The surface in question poses a mixed chemical problem. Helices, strands and loops meet there, and nonpolar patches lie among lysines, arginines and glutamates, so a binder has to cover greasy surface without stranding charges away from water. The target is an ArnR1-like winged helix-turn-helix domain-containing protein from the TACK group, possibly just one domain of it, and our binder is a nanobody. Every structure and binding effect here is computed, and none is measured.

The target sequence: MVDAMERRTRYDIYSDILETILRKGVSGITRISYGANLPVDRAKRAVAFLAERCLVKEEEYGGTRGYRLTARGGEFLQALKTVKKYLDSGLEE

The starting nanobody: QVQLVESGGGLVQAGGSLRLSCAASGSDLSNYDSGWYRQAPGKQRELVAAIFTGDFLIYADSVKGRFTLSRDNAKNTVYLQMNSLKPEDTAVYYCNVWDTRSYWGQGTQVTVSS

Residues are numbered sequentially along each chain, without an antibody numbering scheme. Each round mutates the template, meaning the leading design at that point. We begin with a nanobody that cannot be reliably placed on the target.

## Round 1: position 100

We start in CDR3 with T100→Y, and the predicted effect is negative. Tyrosine offers a broad ring in place of a small polar side chain, but neither version settles into a credible complex, so contacts cannot explain the difference. The starting design remains the template.

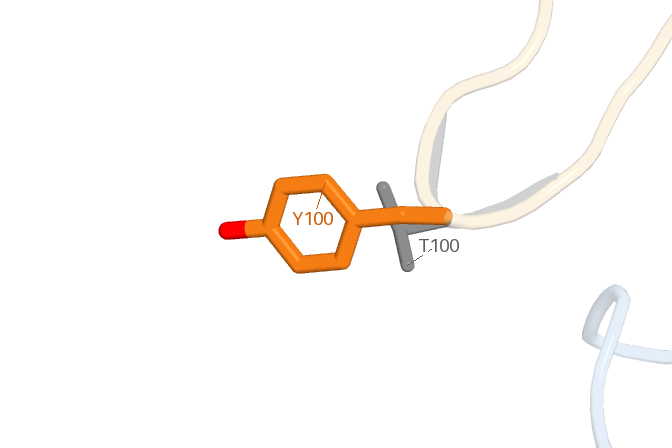
T100→Y, with the old binder laid onto the new pose and no target residue near enough to draw; in close-ups, old side chains are gray, new ones orange and target residues blue. In every panel, a dashed line is a polar contact in that particular model; the text follows the consensus of the predictions, so the two can differ.

## Round 2: positions 52, 99 and 100

The combination F52→W/D99→S/T100→Y is predicted to strengthen binding. A defined complex now appears, with W52 in CDR2 resting against the target's L22, T70 and A71. In CDR3, S99 grazes target K57 and Y100 finds no lasting partner. The large indole plausibly anchors the binder on this fairly nonpolar patch, though this round cannot apportion credit. All three mutations enter the template.

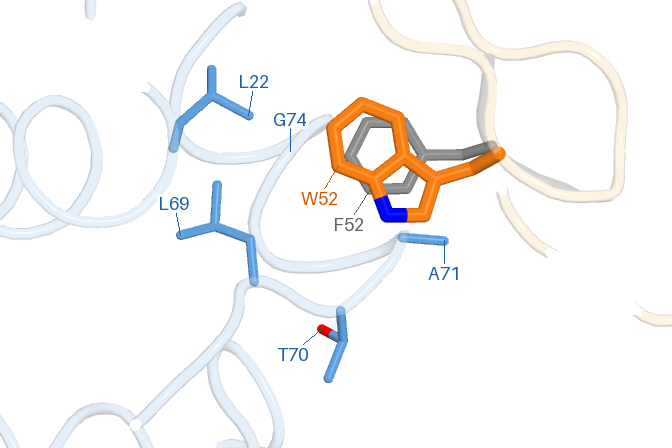
F52→W beside target L22, L69, T70, A71 and G74.

## Round 3: position 58

With I58→L in CDR2, predicted affinity is essentially unchanged. Leucine meets the same target residues as isoleucine: L22, G74 and Q78. The two are equal in size and differ in branching, which seems to matter little in this arrangement. We keep I58.

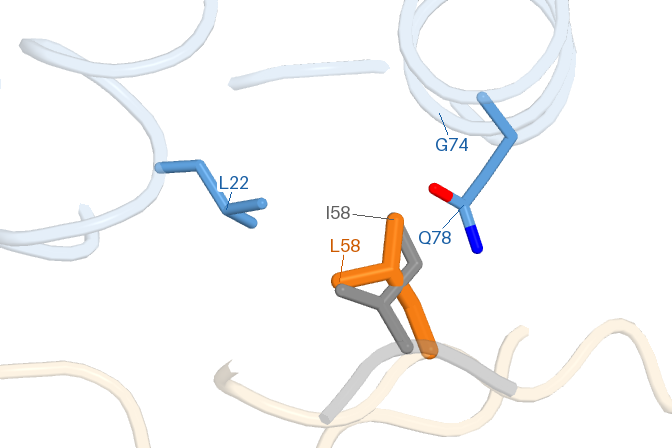
I58→L with target L22, G74 and Q78.

## Round 4: positions 58 and 102

Next, I58→T/S102→G is predicted to bind much more weakly, and the docking becomes uncertain. Threonine puts a hydroxyl where isoleucine lay against target L22, G74 and Q78. Glycine removes the CDR3 serine that hydrogen-bonded to target R68. Either loss could matter, and neither mutation is kept.

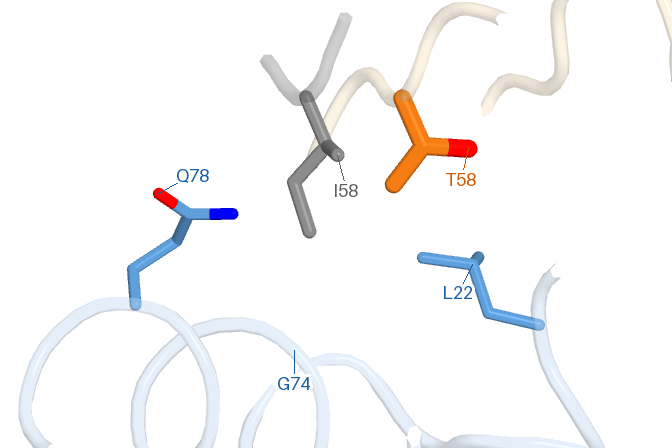
I58→T near target L22, G74 and Q78.

## Round 5: positions 56, 58 and 102

For F56→N/I58→L/S102→P, the predicted effect is strongly negative, with no dependable binding geometry. Leucine at 58 was tolerated alone, so suspicion falls on the others. Asparagine gives up the CDR2 ring covering target G74, E75 and Q78, while proline stiffens CDR3 and cannot donate serine's hydrogen bond to target R68.

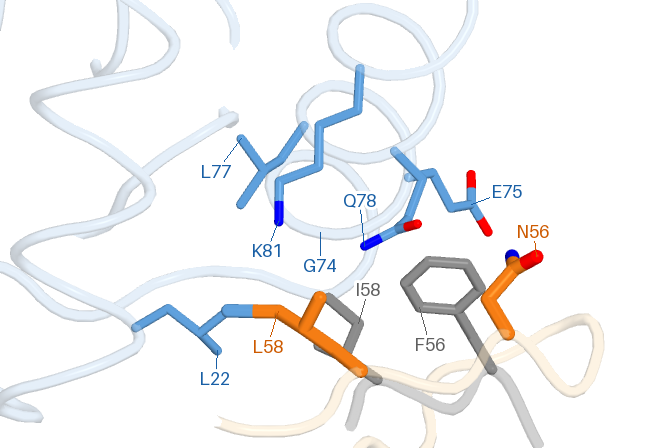
F56→N and I58→L amid target L22, G74, E75, L77, Q78 and K81.

## Round 6: positions 52, 98 and 102

Predicted affinity is far lower after W52→S/W98→N/S102→R, and the model no longer places the binder convincingly. Two large rings disappear together, one from the target's L22, T70 and A71, the other, in CDR3, from its R68. The new arginine also brings positive charge toward R68. Any of these could contribute, and the template stands.

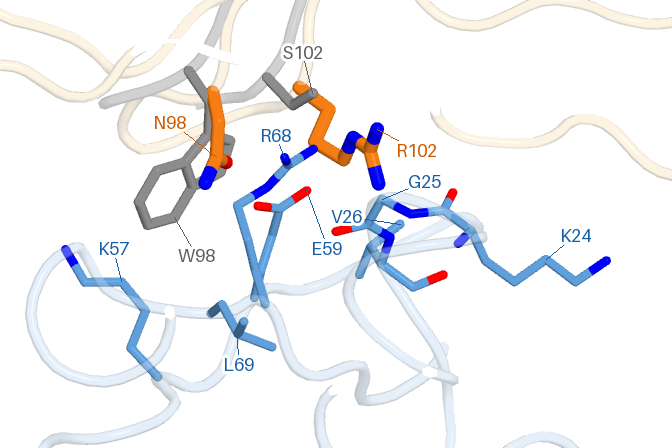
W98→N and S102→R, with the variant laid onto the earlier pose, near target residues including K57, E59 and R68.

## Round 7: positions 54 and 57

The CDR2 pair G54→N/L57→I is predicted to bind more tightly. N54 brushes target A71 and E75, which glycine did not reach, while position 57 stays out of sustained contact. Nearby, the binder's W52 gains a hydrogen bond to the backbone of target L69. Perhaps the loop now presents its tryptophan better, though we cannot say which mutation is responsible. Both are carried forward.

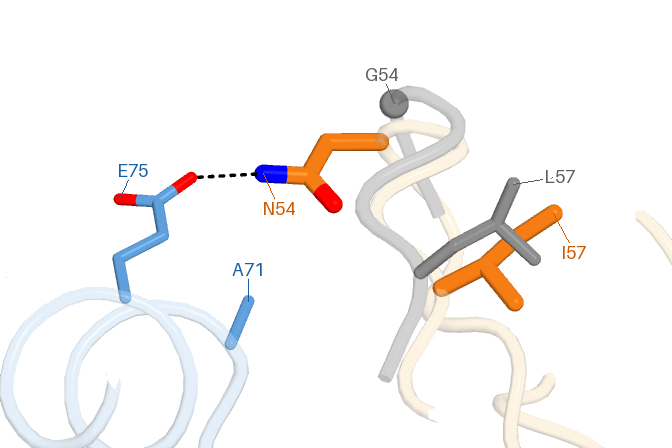
G54→N and L57→I, with target A71 and E75.

## Round 8: positions 52, 54 and 58

Making W52→F/N54→D/I58→F is predicted to weaken binding sharply, leaving no trustworthy complex. Phenylalanine at 52 cannot hydrogen-bond to the target's L69 backbone, aspartate places negative charge near target E75, and a ring at 58 may crowd target L22 and G74. These explanations remain entangled, and we discard the variant.

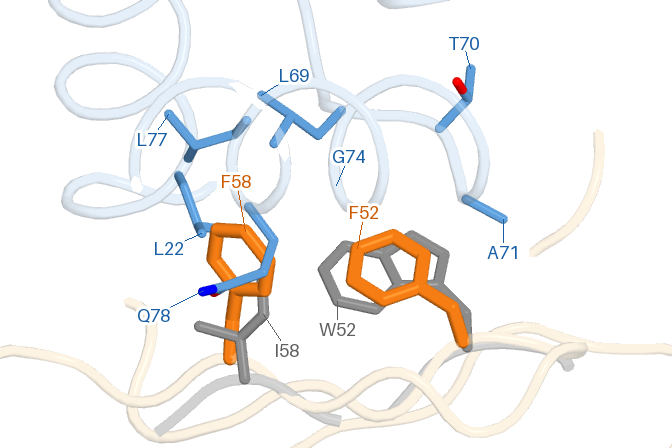
W52→F and I58→F, with target residues including L22, L69, A71 and G74.

## Round 9: position 98

On its own, W98→R gives a much lower predicted affinity. Tryptophan lay against target R68, a familiar pairing of an aromatic face with arginine. Its replacement sets like charges side by side, and the binder's placement becomes unreliable. Repulsion is one possible reading, and loss of hydrophobic bulk is another.

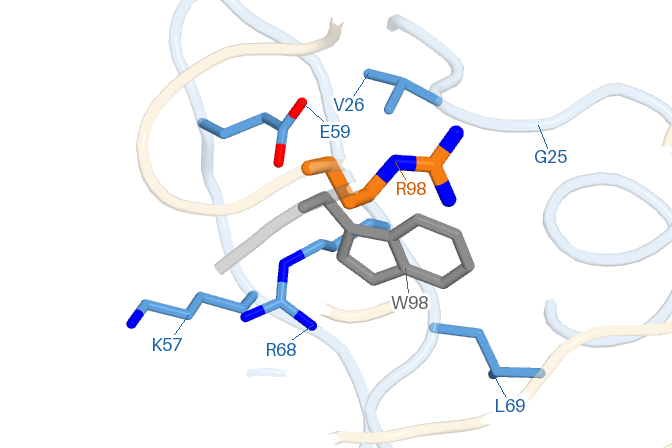
W98→R near target G25, V26, K57, E59, R68 and L69.

## Round 10: position 52

Now W52→F is tested alone, and it is predicted to bind more weakly. The smaller ring still covers target T70 and A71 and also meets G74, but it loses L22 and the hydrogen bond to the L69 backbone. This suggests that tryptophan earns its place through both its reach and its ring NH. W52 stays.

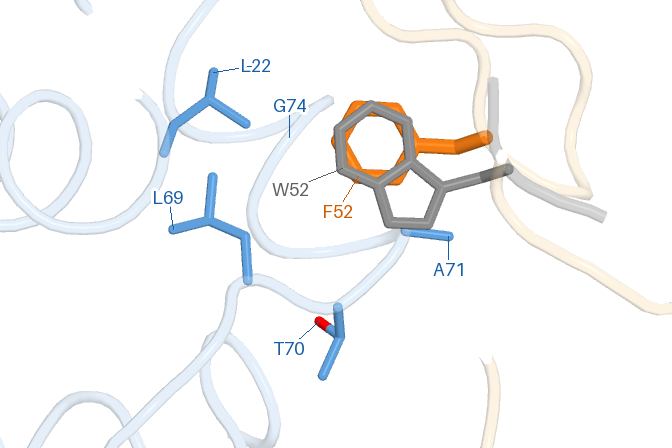
W52→F against target L22, L69, T70, A71 and G74.

## Round 11: position 98

With W98→E, the predicted effect is strongly negative. Glutamate could in principle pair with target R68, where the indole rested, yet no convincing complex forms. Since both charges fare badly here, repulsion from R68 cannot be the whole story. More likely this position needs nonpolar surface and tolerates charge poorly.

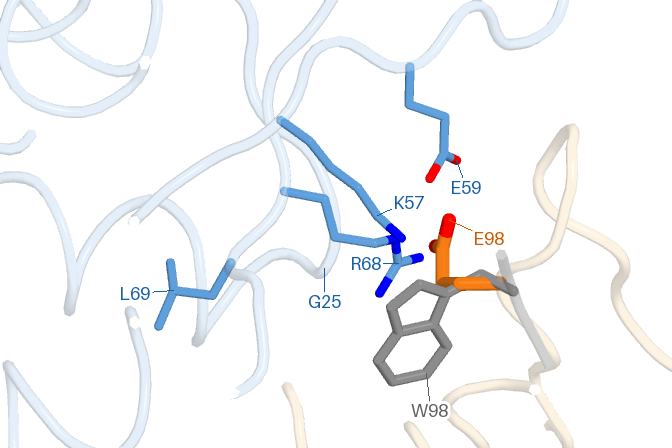
W98→E, with the variant laid onto the earlier pose, near target G25, K57, E59, R68 and L69.

## Round 12: positions 56, 96 and 99

The triple mutation F56→H/N96→L/S99→F is predicted to weaken binding. Histidine keeps the ring contacts with target G74, E75 and Q78 and adds a hydrogen bond to the G74 backbone. The binder's W52 also gains contact with G74 and a bond to the target's T70 backbone. In CDR3, position 96 trades a glancing touch on target R68 for one on G25, and position 99 loses its slight contact with target K57. These contacts do not account for the decline, a reminder that extra hydrogen bonds guarantee nothing. The template is unchanged.

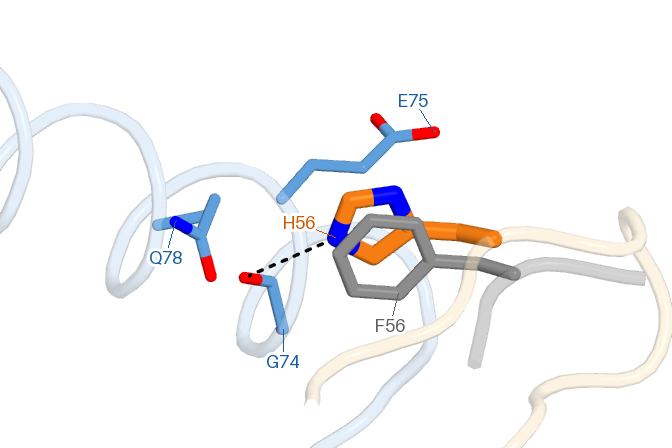
F56→H with target G74, E75 and Q78.

## Round 13: positions 33 and 56

After D33→K/F56→L, the nanobody is predicted to bind far more weakly, and its position is unresolved. D33 in CDR1 was just within reach of target K57, so lysine brings like charges together. Leucine stays hydrophobic but lacks the flat face that lay across target G74, E75 and Q78. We cannot separate the two, and keep neither.

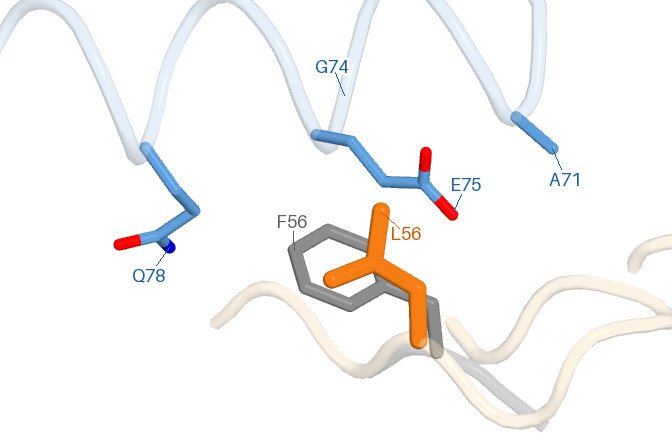
F56→L near target A71, G74, E75 and Q78.

## Round 14: positions 56, 96 and 99

F56→G/N96→W/S99→T lowers predicted affinity steeply, again without a reliable complex. Glycine strips the ring from target G74, E75 and Q78, tryptophan adds bulk where asparagine skimmed target R68, and threonine adds a branch near target K57. Every variant without a ring at 56 has lost its docking, though each carried other mutations too.

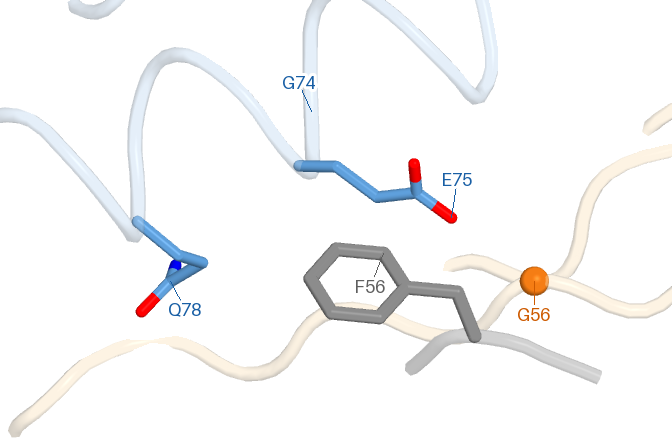
F56→G beside target G74, E75 and Q78.

## Round 15: position 54

N54→V makes no appreciable difference to predicted affinity. Valine keeps a light touch on target A71 and gives up the one on E75. Asparagine's amide therefore seems dispensable at this peripheral position. With nothing gained, N54 remains.

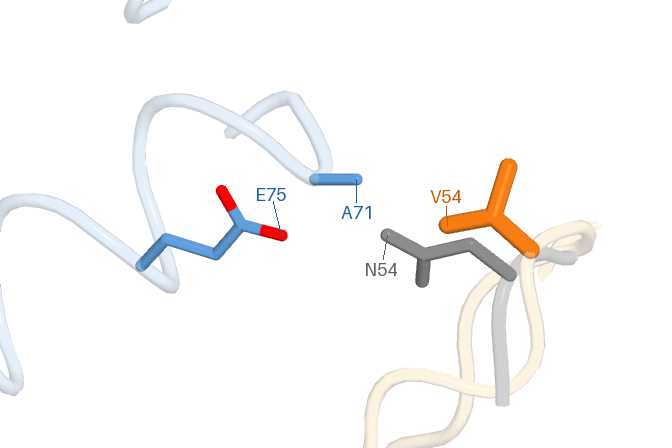
N54→V next to target A71 and E75.

## Round 16: positions 52, 98 and 99

For W52→Y/W98→F/S99→G, the predicted effect is negative and large, and the binder has no well-defined seat. Tyrosine lacks the indole that spanned target L22, T70 and A71 and bonded to the L69 backbone. Phenylalanine shrinks the ring beside target R68, and glycine may loosen CDR3. Keeping both positions aromatic is not enough in this combination.

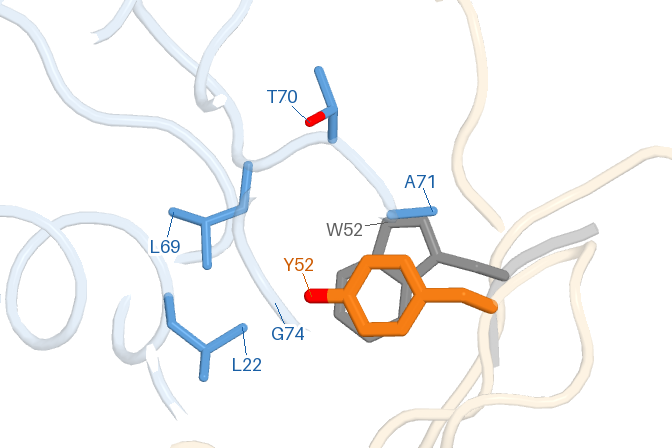
W52→Y with target L22, L69, T70, A71 and G74.

## Round 17: position 98

The single mutation W98→L is predicted to strengthen binding. Leucine itself only brushes target E59 and R68, whereas tryptophan leaned on R68, but the whole binder shifts. Its D33 now forms a salt bridge with target R68, S99 hydrogen-bonds to target E59, and Y100 settles against target V26. A smaller side chain that is still nonpolar apparently lets its neighbors engage, which the charged replacements did not achieve. L98 joins the template.

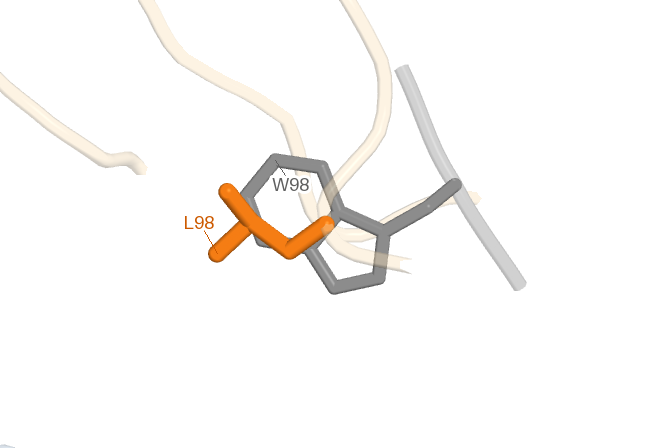
W98→L, with the old binder laid onto the new pose and no target residue close enough to draw.

## Round 18: position 50

With A50→I in CDR2, predicted affinity is lower. Isoleucine reaches target L22, where alanine had no persistent contact. Meanwhile the binder's S99 loses its bond to target E59, and Y100 leaves target V26 and T64. The added bulk may prop the surfaces apart, buying a local contact at the expense of CDR3. We retain alanine.

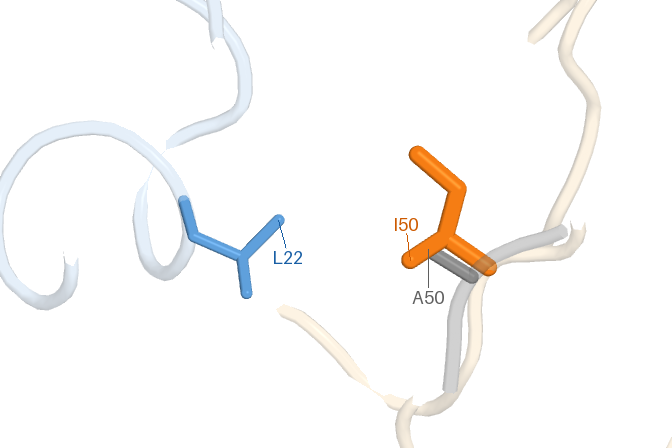
A50→I beside target L22.

## Round 19: position 58

We return to I58→L, and this time the design is predicted to bind much more tightly. Isoleucine touched target L22 and Q78, while leucine keeps only Q78. However, the binder's framework residue Y37 gains a hydrogen bond to the backbone of target G25. Moving the branch outward along the side chain may let the framework settle closer. The same mutation was neutral in round 3, so its value seems to depend on the intervening changes, plausibly the shifted pose. It is kept.

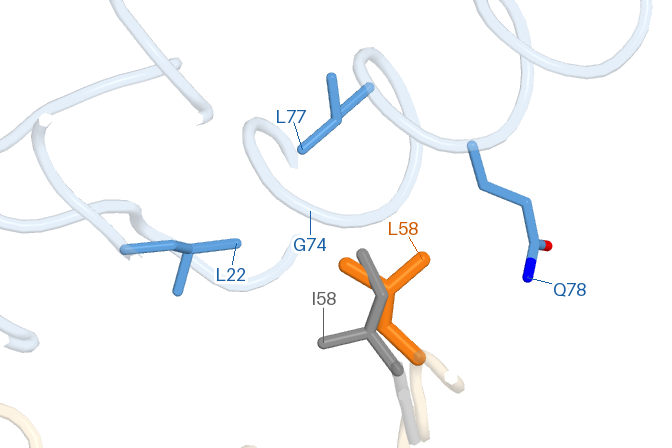
I58→L with target L22, G74, L77 and Q78.

## What the target wants

The best design overall comes from round 19 and carries F52→W/G54→N/L57→I/I58→L/W98→L/D99→S/T100→Y. Its interface is modelled with confidence, and its predicted affinity is far higher than that of the starting nanobody.

The final sequence: QVQLVESGGGLVQAGGSLRLSCAASGSDLSNYDSGWYRQAPGKQRELVAAIWTNDFILYADSVKGRFTLSRDNAKNTVYLQMNSLKPEDTAVYYCNVLSYRSYWGQGTQVTVSS

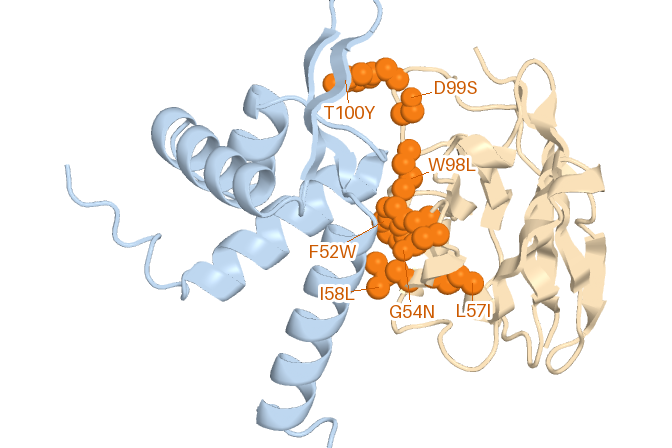
The whole final complex, with the target pale blue, the binder pale orange and side chains that differ from the start as orange spheres.

In CDR2, the predictions favor tryptophan at 52, covering the target's L22, L69, T70, A71 and G74 and hydrogen-bonding to the L69 and T70 backbone. They also appear to favor a flat ring at 56, here phenylalanine, across target G74, E75 and Q78. Leucine suits position 58 beside target Q78 in the final pose, while position 54 accepts asparagine or valine.

In CDR3, they favor leucine at 98, which lies against target G25 and bonds through its backbone to target R68. The small polar S99 bonds to target E59. Y100, unhelpful alone at the outset, now spreads over the target's V26, E59, Y61 and T64 through G66, with hydrogen bonds to E59 and the R65 backbone. The binder's R101 rests on target Y61.

Around these loops, the model pairs the binder's acidic D33 and D61 with target R68 and K81, respectively. In the framework, L47 meets target L22, and Y37 lies against target R23 while bonding to the L22 and G25 backbone. None of these was tested singly.

The predictions argue against either charge at 98, a smaller ring at 52 and extra bulk at 50. Less firmly, because other mutations came along, they discourage removing the ring at 56 or reversing the charge at 33. Above all, they favor side chains that let the rest of the interface close, even when those side chains touch less of the target themselves.